# Binder design on the β-sheet of a DUF4440 protein

The binder covers a surface made mostly of β-strands on a DUF4440 domain-containing protein from Gammaproteobacteria. Aromatic and aliphatic side chains line much of this surface, with a few charged residues among them. The binder is a helical miniprotein of 64 residues.

Target sequence: MKISSNLSLMRKEWCNAFYTLNIEQLDYLEADWFFSTNGIKFMYKKNQLHKLSVLRGQDASAFSQHKRTESNVEVRELGNLAAVSGVAFIVTPQGSKQINFVESWIKINDSWKLQFQSFEGEG

Starting binder: ERPPTPLERAFFRAIRRIADYALNGGSPEELDDIASDIREAFPDNPFYKTALLDFLYSVRRYLQ

Folding the sequences together gives this model.
Amino acid sequence: MKISSNLSLMRKEWCNAFYTLNIEQLDYLEADWFFSTNGIKFMYKKNQLHKLSVLRGQDASAFSQHKRTESNVEVRELGNLAAVSGVAFIVTPQGSKQINFVESWIKINDSWKLQFQSFEGEG
Amino acid sequence: ERPPTPLERAFFRAIRRIADYALNGGSPEELDDIASDIREAFPDNPFYKTALLDFLYSVRRYLQ
């Protein structure tokens, strides 16, 4: 797999920010129009950050036992746009799950911002 | 790195168009045209079609 080290780093930073509930870093890395979805539920940026902020107030280590690995990652960069697809494997204390994903990034002012994540999983 | 497939190229084209709409704004008629084009371009790929339509409508919500 050959991807820009800047994009690869930003993807890692987003995942780290999410699993450590670093709301400020998530806000920085996500485009203003960011959303994520599993096809049934939608989470827009404002609602995501609010929900995670409430969670952090209740238990800042809520995701500390979560582990994400990825396989079959395909990265396509075209100028200031990127699309990433693959399979994520998430292990939690309650079990594990496999998620097909597609996500898109856009470079705004030399900084990669996550535009959306869409998931489709087997449960 | 392999060259993108025609489906991947269509997906990137749609992403570009939606991102440009988000950055520059546009008319509700242009938004409807983008949605129609997405439905026509991905008739047999519900995952990509759904992701793109969700993206477009998220941009609409942001701009409102």

All structures and binding effects described here come from computation, not measurement.

In the starting model, the binder's N-terminal loop forms salt bridges with target E74 and R76. Helix 1 runs from target R76, past L78 and L81, toward I106 and W33. Helix 3 lies across the target's aromatic residues W33, F35, F42, Y44 and F116, and also reaches its S118 to E120 stretch. Each step mutates the running best and is compared with it, and mutations carry forward only when predicted binding improves.

## Helix 1 and the R76 strand

If R2F+F12A+R16Y is made, binding to the target is likely to be poorer. Binder R2 gives up its salt bridge to target E74, and R16 its hydrogen bond to the backbone of target L78. Alanine also removes the F12 ring that lies against target R76, L78 and L81 to A83. The variant cannot be placed reliably, and any of these losses could be responsible.

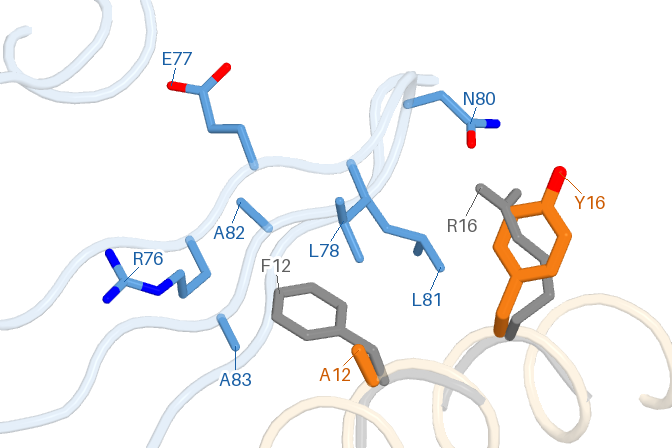
F12A+R16Y laid onto the earlier design's pose near target R76, L78 and L81, with old side chains in gray, new ones in orange and target residues in blue. These views use one predicted model apiece and draw its polar contacts as dashes; a bond that most other predictions lack is treated as absent in the text.

## The aromatic patch and its rim

The D54I+F55W+R61M form of the binder is predicted to grip the target less tightly. In the running best, binder F55 sits among target W33, F35, Q115 and F116, while D54 meets target F35 and F42, and R61 meets target Y44. Tryptophan may be too large for its site, but the variant gives no dependable pose to check.

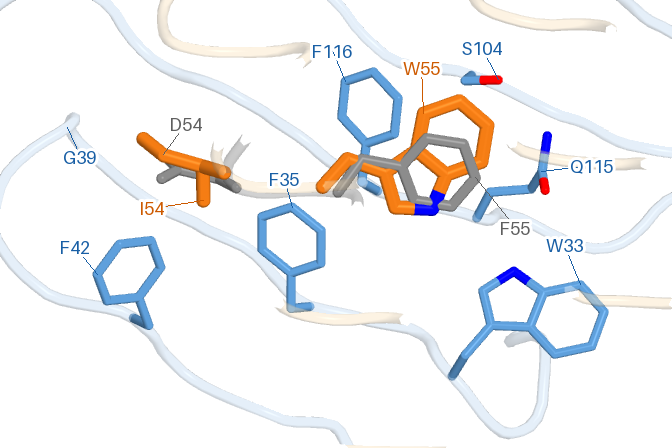
F55W+D54I beside target W33, F35, F42 and F116.

What R2E+F55D+R61Q does to predicted binding is weaken it. The new contacts are uncertain. Plausibly, aspartate at binder position 55 is costly to bury among aromatic rings, and glutamate at position 2 repels target E74, which the arginine attracts.

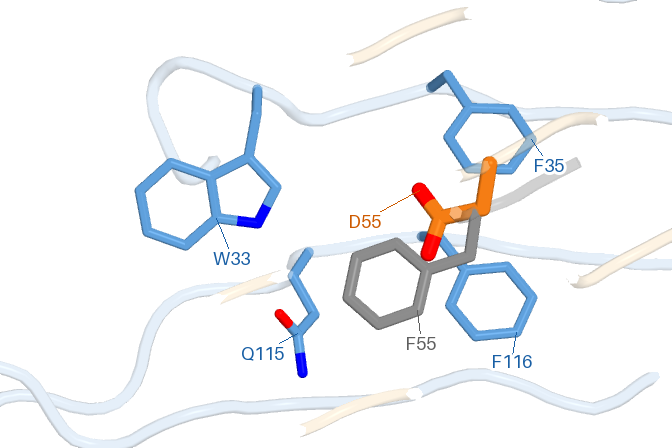
F55D among target W33, F35, Q115 and F116.

With R2N+L23A+F55L, binding is likely to be poorer. The binder loses the charge that pairs with target E74, shortens the side chain resting on target I106, and removes a ring from the aromatic patch. No clear pose emerges, and this step cannot separate the three effects.

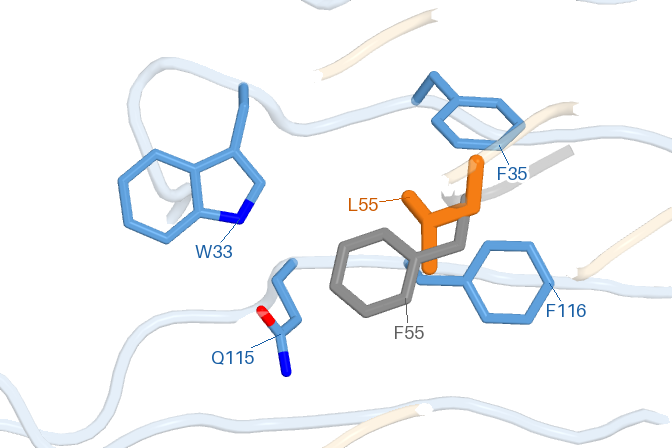
F55L with target W33, F35, Q115 and F116.

The N24K form is expected to hold the target less tightly. Binder N24, on helix 1, has no lasting contact with the target, and the lysine variant's placement is unresolved. The contacts do not explain this result.

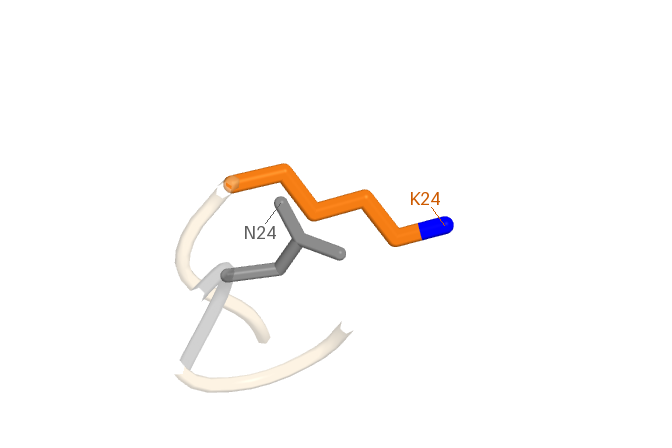
N24K, with no target residue near enough to be drawn.

The computed effect of V59L is to weaken binding. Binder V59 rests against target W33. Leucine is also hydrophobic but is longer and branches farther from the backbone, so it may fit that ring poorly, though there is no trustworthy pose to confirm this.

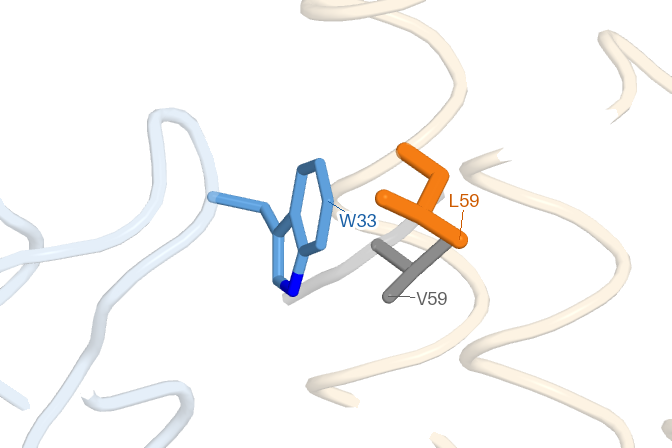
V59L next to target W33.

If L23I+Y48I+D54G is made, binding is likely to be far better, and this variant becomes the running best. Binder I23 only grazes target W33 and I106, position 48 has no stable contact before or after, and G54 keeps just a light touch on target F35 and F42. Elsewhere, binder T50 settles against target G39, while I15 leaves target S104. Removing a carboxylate from beside two phenyl rings may help helix 3 seat, but no single mutation can be credited.

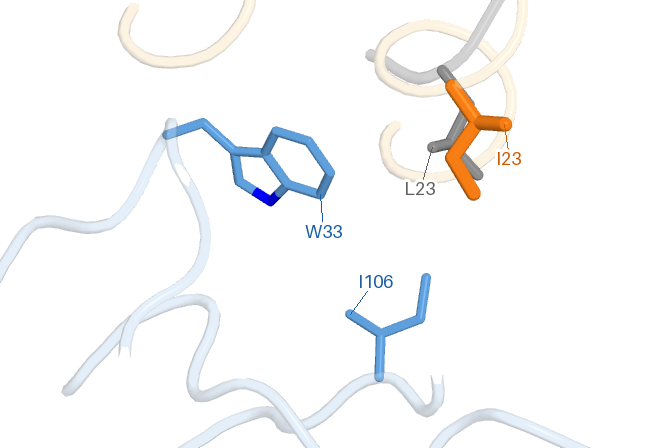
L23I near target W33 and I106.

The R61K form of this new running best is predicted to grip less tightly. Binder R61 lies against target Y44, which lysine hardly reaches, and added packing between binder R2 and target R76 does not make up the difference. Since the charge is unchanged, arginine's length and flat guanidinium group are probably what suit the tyrosine.

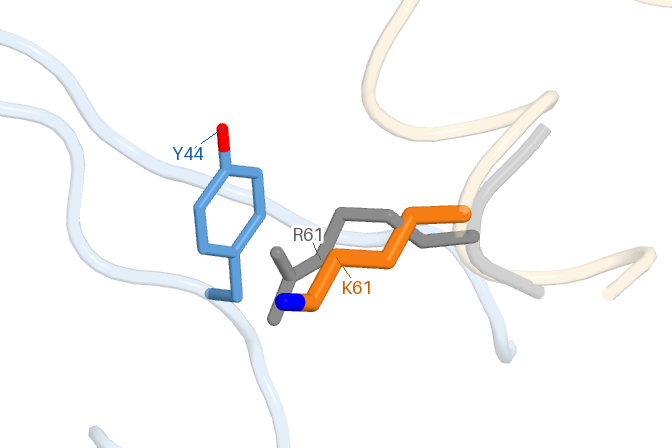
R61K beside target Y44.

## Across the sheet, from S118 to L81

What F47Q+T50K+G54V does to modelled binding is weaken it greatly. Glutamine replaces the binder ring covering target S118, F119 and E120, and lysine puts a long, charged side chain where T50 meets target G39 and F42. Valine adds bulk near target F35. Each could unseat helix 3, and the variant's position on the target is uncertain.

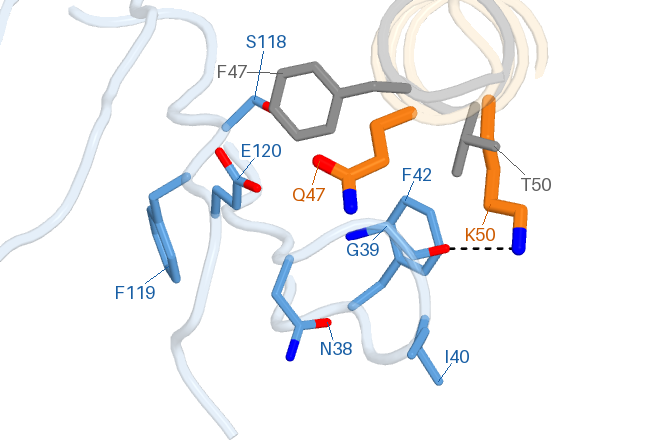
F47Q+T50K near target G39, F42, S118, F119 and E120.

If F47M+V59W+Y62R is made, binding is likely to be far poorer. Both ends of helix 3 lose a ring: F47 over target S118 to E120, and Y62 against target D32 and W33. A bulky tryptophan also replaces the valine touching target W33. Without a reliable pose, lost packing and crowding both remain possible causes.

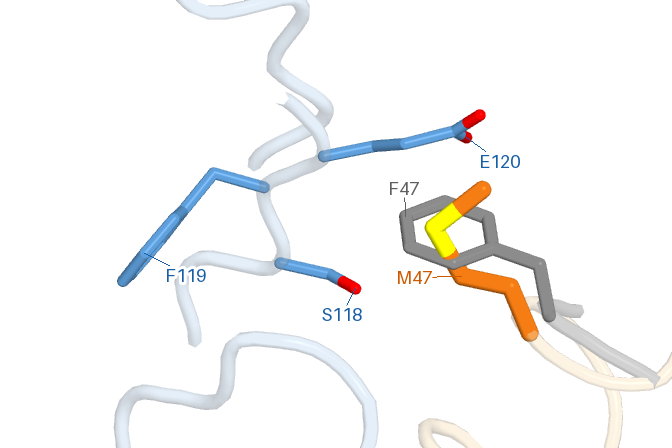
F47M laid onto the earlier design's pose, with target S118, F119 and E120.

The binder carrying F55L alone is predicted to grip the target less tightly. Leucine still meets target F35, Q115 and F116 but loses W33. New packing of binder F11, A51 and S58 against target A83, F116 and W33, respectively, does not compensate. This suggests that the phenyl ring spans the patch in a way leucine cannot.

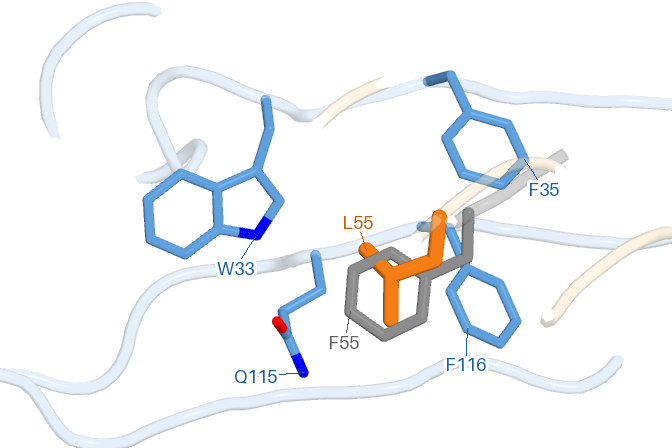
F55L among target W33, F35, Q115 and F116.

The expected effect of F12L+R16L+R61D is to weaken binding sharply. Leucines replace the broadly packed binder F12 and the R16 that hydrogen-bonds to target L78, while a short acid replaces the arginine on target Y44. The new contacts are unresolved, but the result agrees with the earlier losses at these positions.

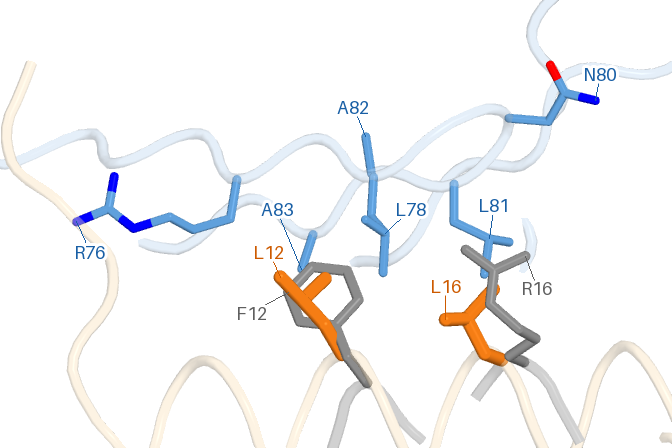
F12L+R16L beside target R76, L78, L81 and A83.

If F47Y is made, binding is likely to be far poorer. The binder's tyrosine hydrogen-bonds to both the backbone and side chain of target S118 and still lies against E120, but the packing on S118 and F119 is gone. The new bonds may not repay the cost of taking a hydroxyl out of water and disturbing the ring's fit.

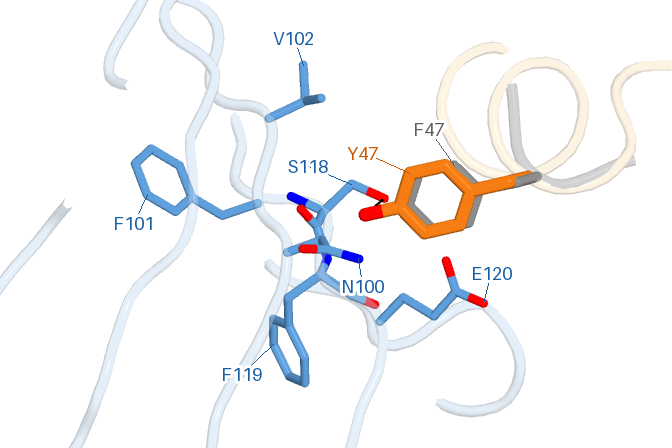
F47Y with target V102, S118, F119 and E120.

## The N-terminal loop and the flanks of the helices

The P4L form is predicted to grip the target far more tightly and becomes the running best. Proline in the binder's loop only brushes target R76, whereas leucine packs against both R76 and L78. Binder R2, F11 and F12 also gain packing on target R76, A83 and E77, respectively. Leucine probably covers the nonpolar stem of the arginine and the nearby leucine, helping this whole region settle.

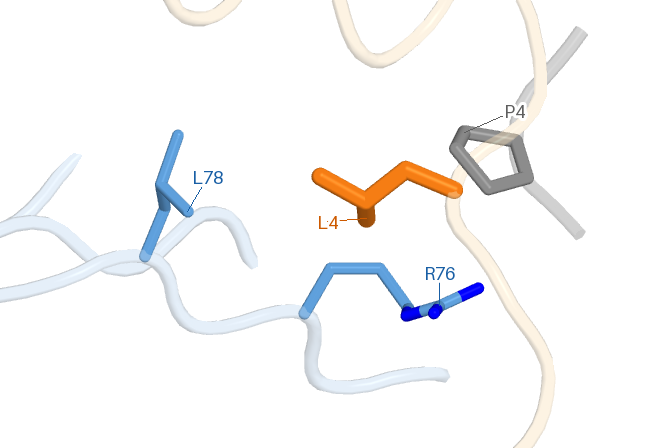
P4L beside target R76 and L78.

What L4W+A22W+A51W does to computed binding is weaken it severely. Binder A22 already sits against target W33, and A51 lies close to target F35, F116 and S118. Tryptophans there, and in place of L4, may simply lack room, although the model is too uncertain to locate a clash.

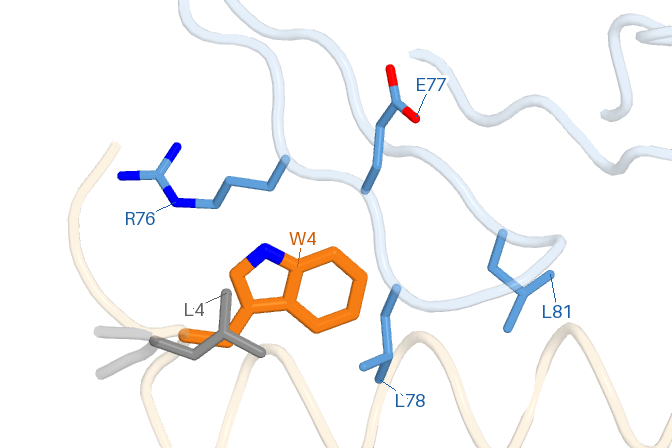
L4W near target R76, E77, L78 and L81.

With E1M+L7E+T50D, binding is likely to be far poorer. Binder position 1 loses its salt bridge to target R76, and D50 skims target F42 where threonine packs against G39. Position 7 has no lasting contact either way, and binder F11 gains target F116. The lost ion pair and the new charge beside an aromatic ring are both plausible causes.

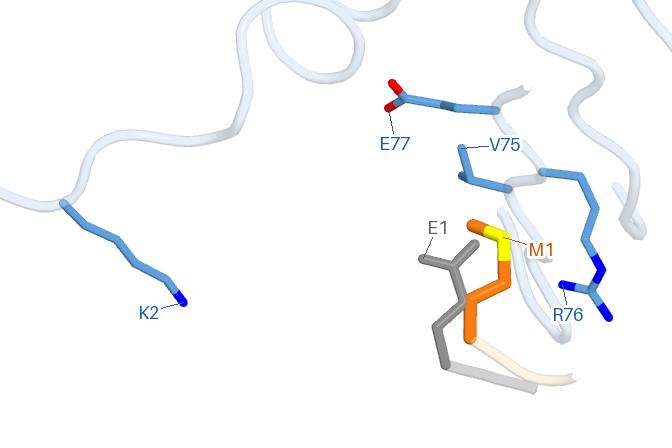
E1M with target K2, V75, R76 and E77.

The I15T+E29A+Y57K form is expected to hold the target more tightly and is carried forward as the running best. Binder I15 packs against target L81 and F116, while threonine touches them and S104 only lightly. K57 now brushes target Y44, and position 29 stays off the interface. Binder F11 gains packing on target V102 and F116, perhaps because its smaller neighbor at 15 leaves room, but the mutations are not tested separately.

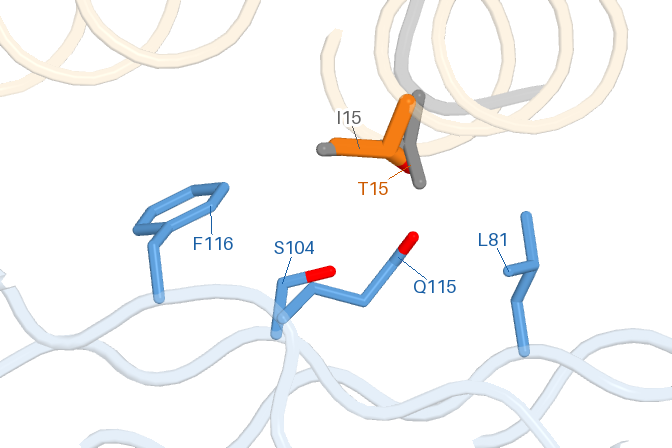
I15T near target L81, S104, Q115 and F116.

On its own, L4W is predicted to weaken binding. Tryptophan meets target R76 and L78 as leucine does, and binder T15 gains packing on target F116, but binder E8 no longer packs against target R76. The larger ring may disturb the arrangement around that arginine.

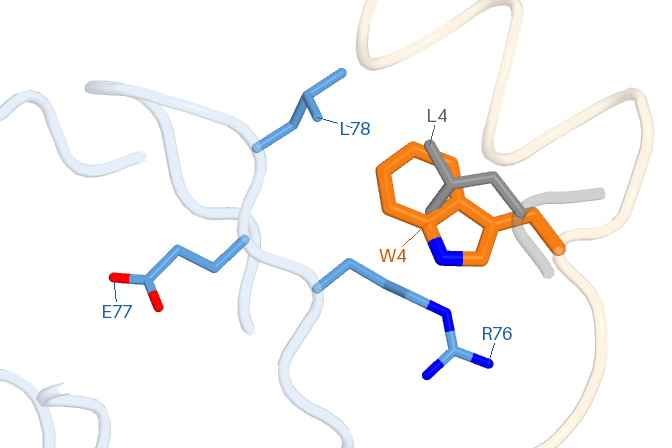
L4W beside target R76, E77 and L78.

## The whole interface

The best design overall carries P4L+I15T+L23I+E29A+Y48I+D54G+Y57K. It is predicted to bind far better than the start, and its interface is modelled with confidence.

Final binder: ERPLTPLERAFFRATRRIADYAINGGSPAELDDIASDIREAFPDNPFIKTALLGFLKSVRRYLQ

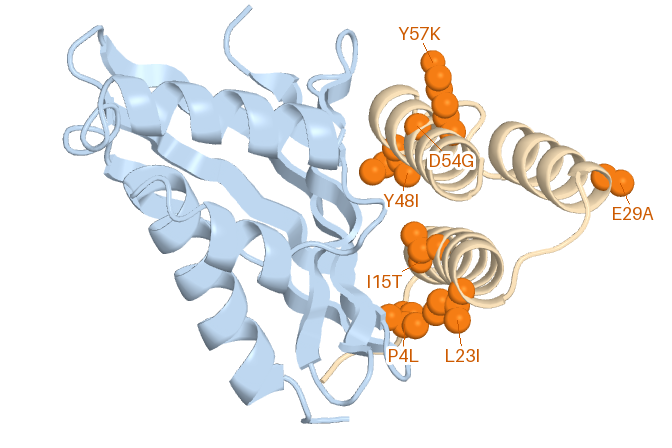
The whole final complex, with the target in pale blue, the binder in pale orange and side chains that differ from the start as orange spheres.

The predictions favor a binder that lays phenylalanines across the target's sheet. Binder F47 covers target V102 and S118 to E120, and F55 spans target W33, F35, Q115 and F116. Single mutations support both: an added hydroxyl at 47 is very costly, and leucine at 55 falls short. Binder F11 and F12 cover the neighboring strands, though F11 is never mutated and F12 changes only in combinations.

Around target R76 and L78, the predictions favor leucine at binder position 4 over proline or tryptophan, with R2 and E8 in place to pair with target E74 and R76. At the aromatic patch, they favor binder V59 against target W33 and binder R61 against target Y44, where even conservative replacements lose ground. Glycine at binder position 54 and threonine at 50 appear to suit the surface near target G39 and F42, on the evidence of combined mutations only.

The changes to avoid, by these predictions, are replacing the packed phenylalanines, putting acids against the target's aromatic rings, and introducing tryptophan where a smaller side chain already fits.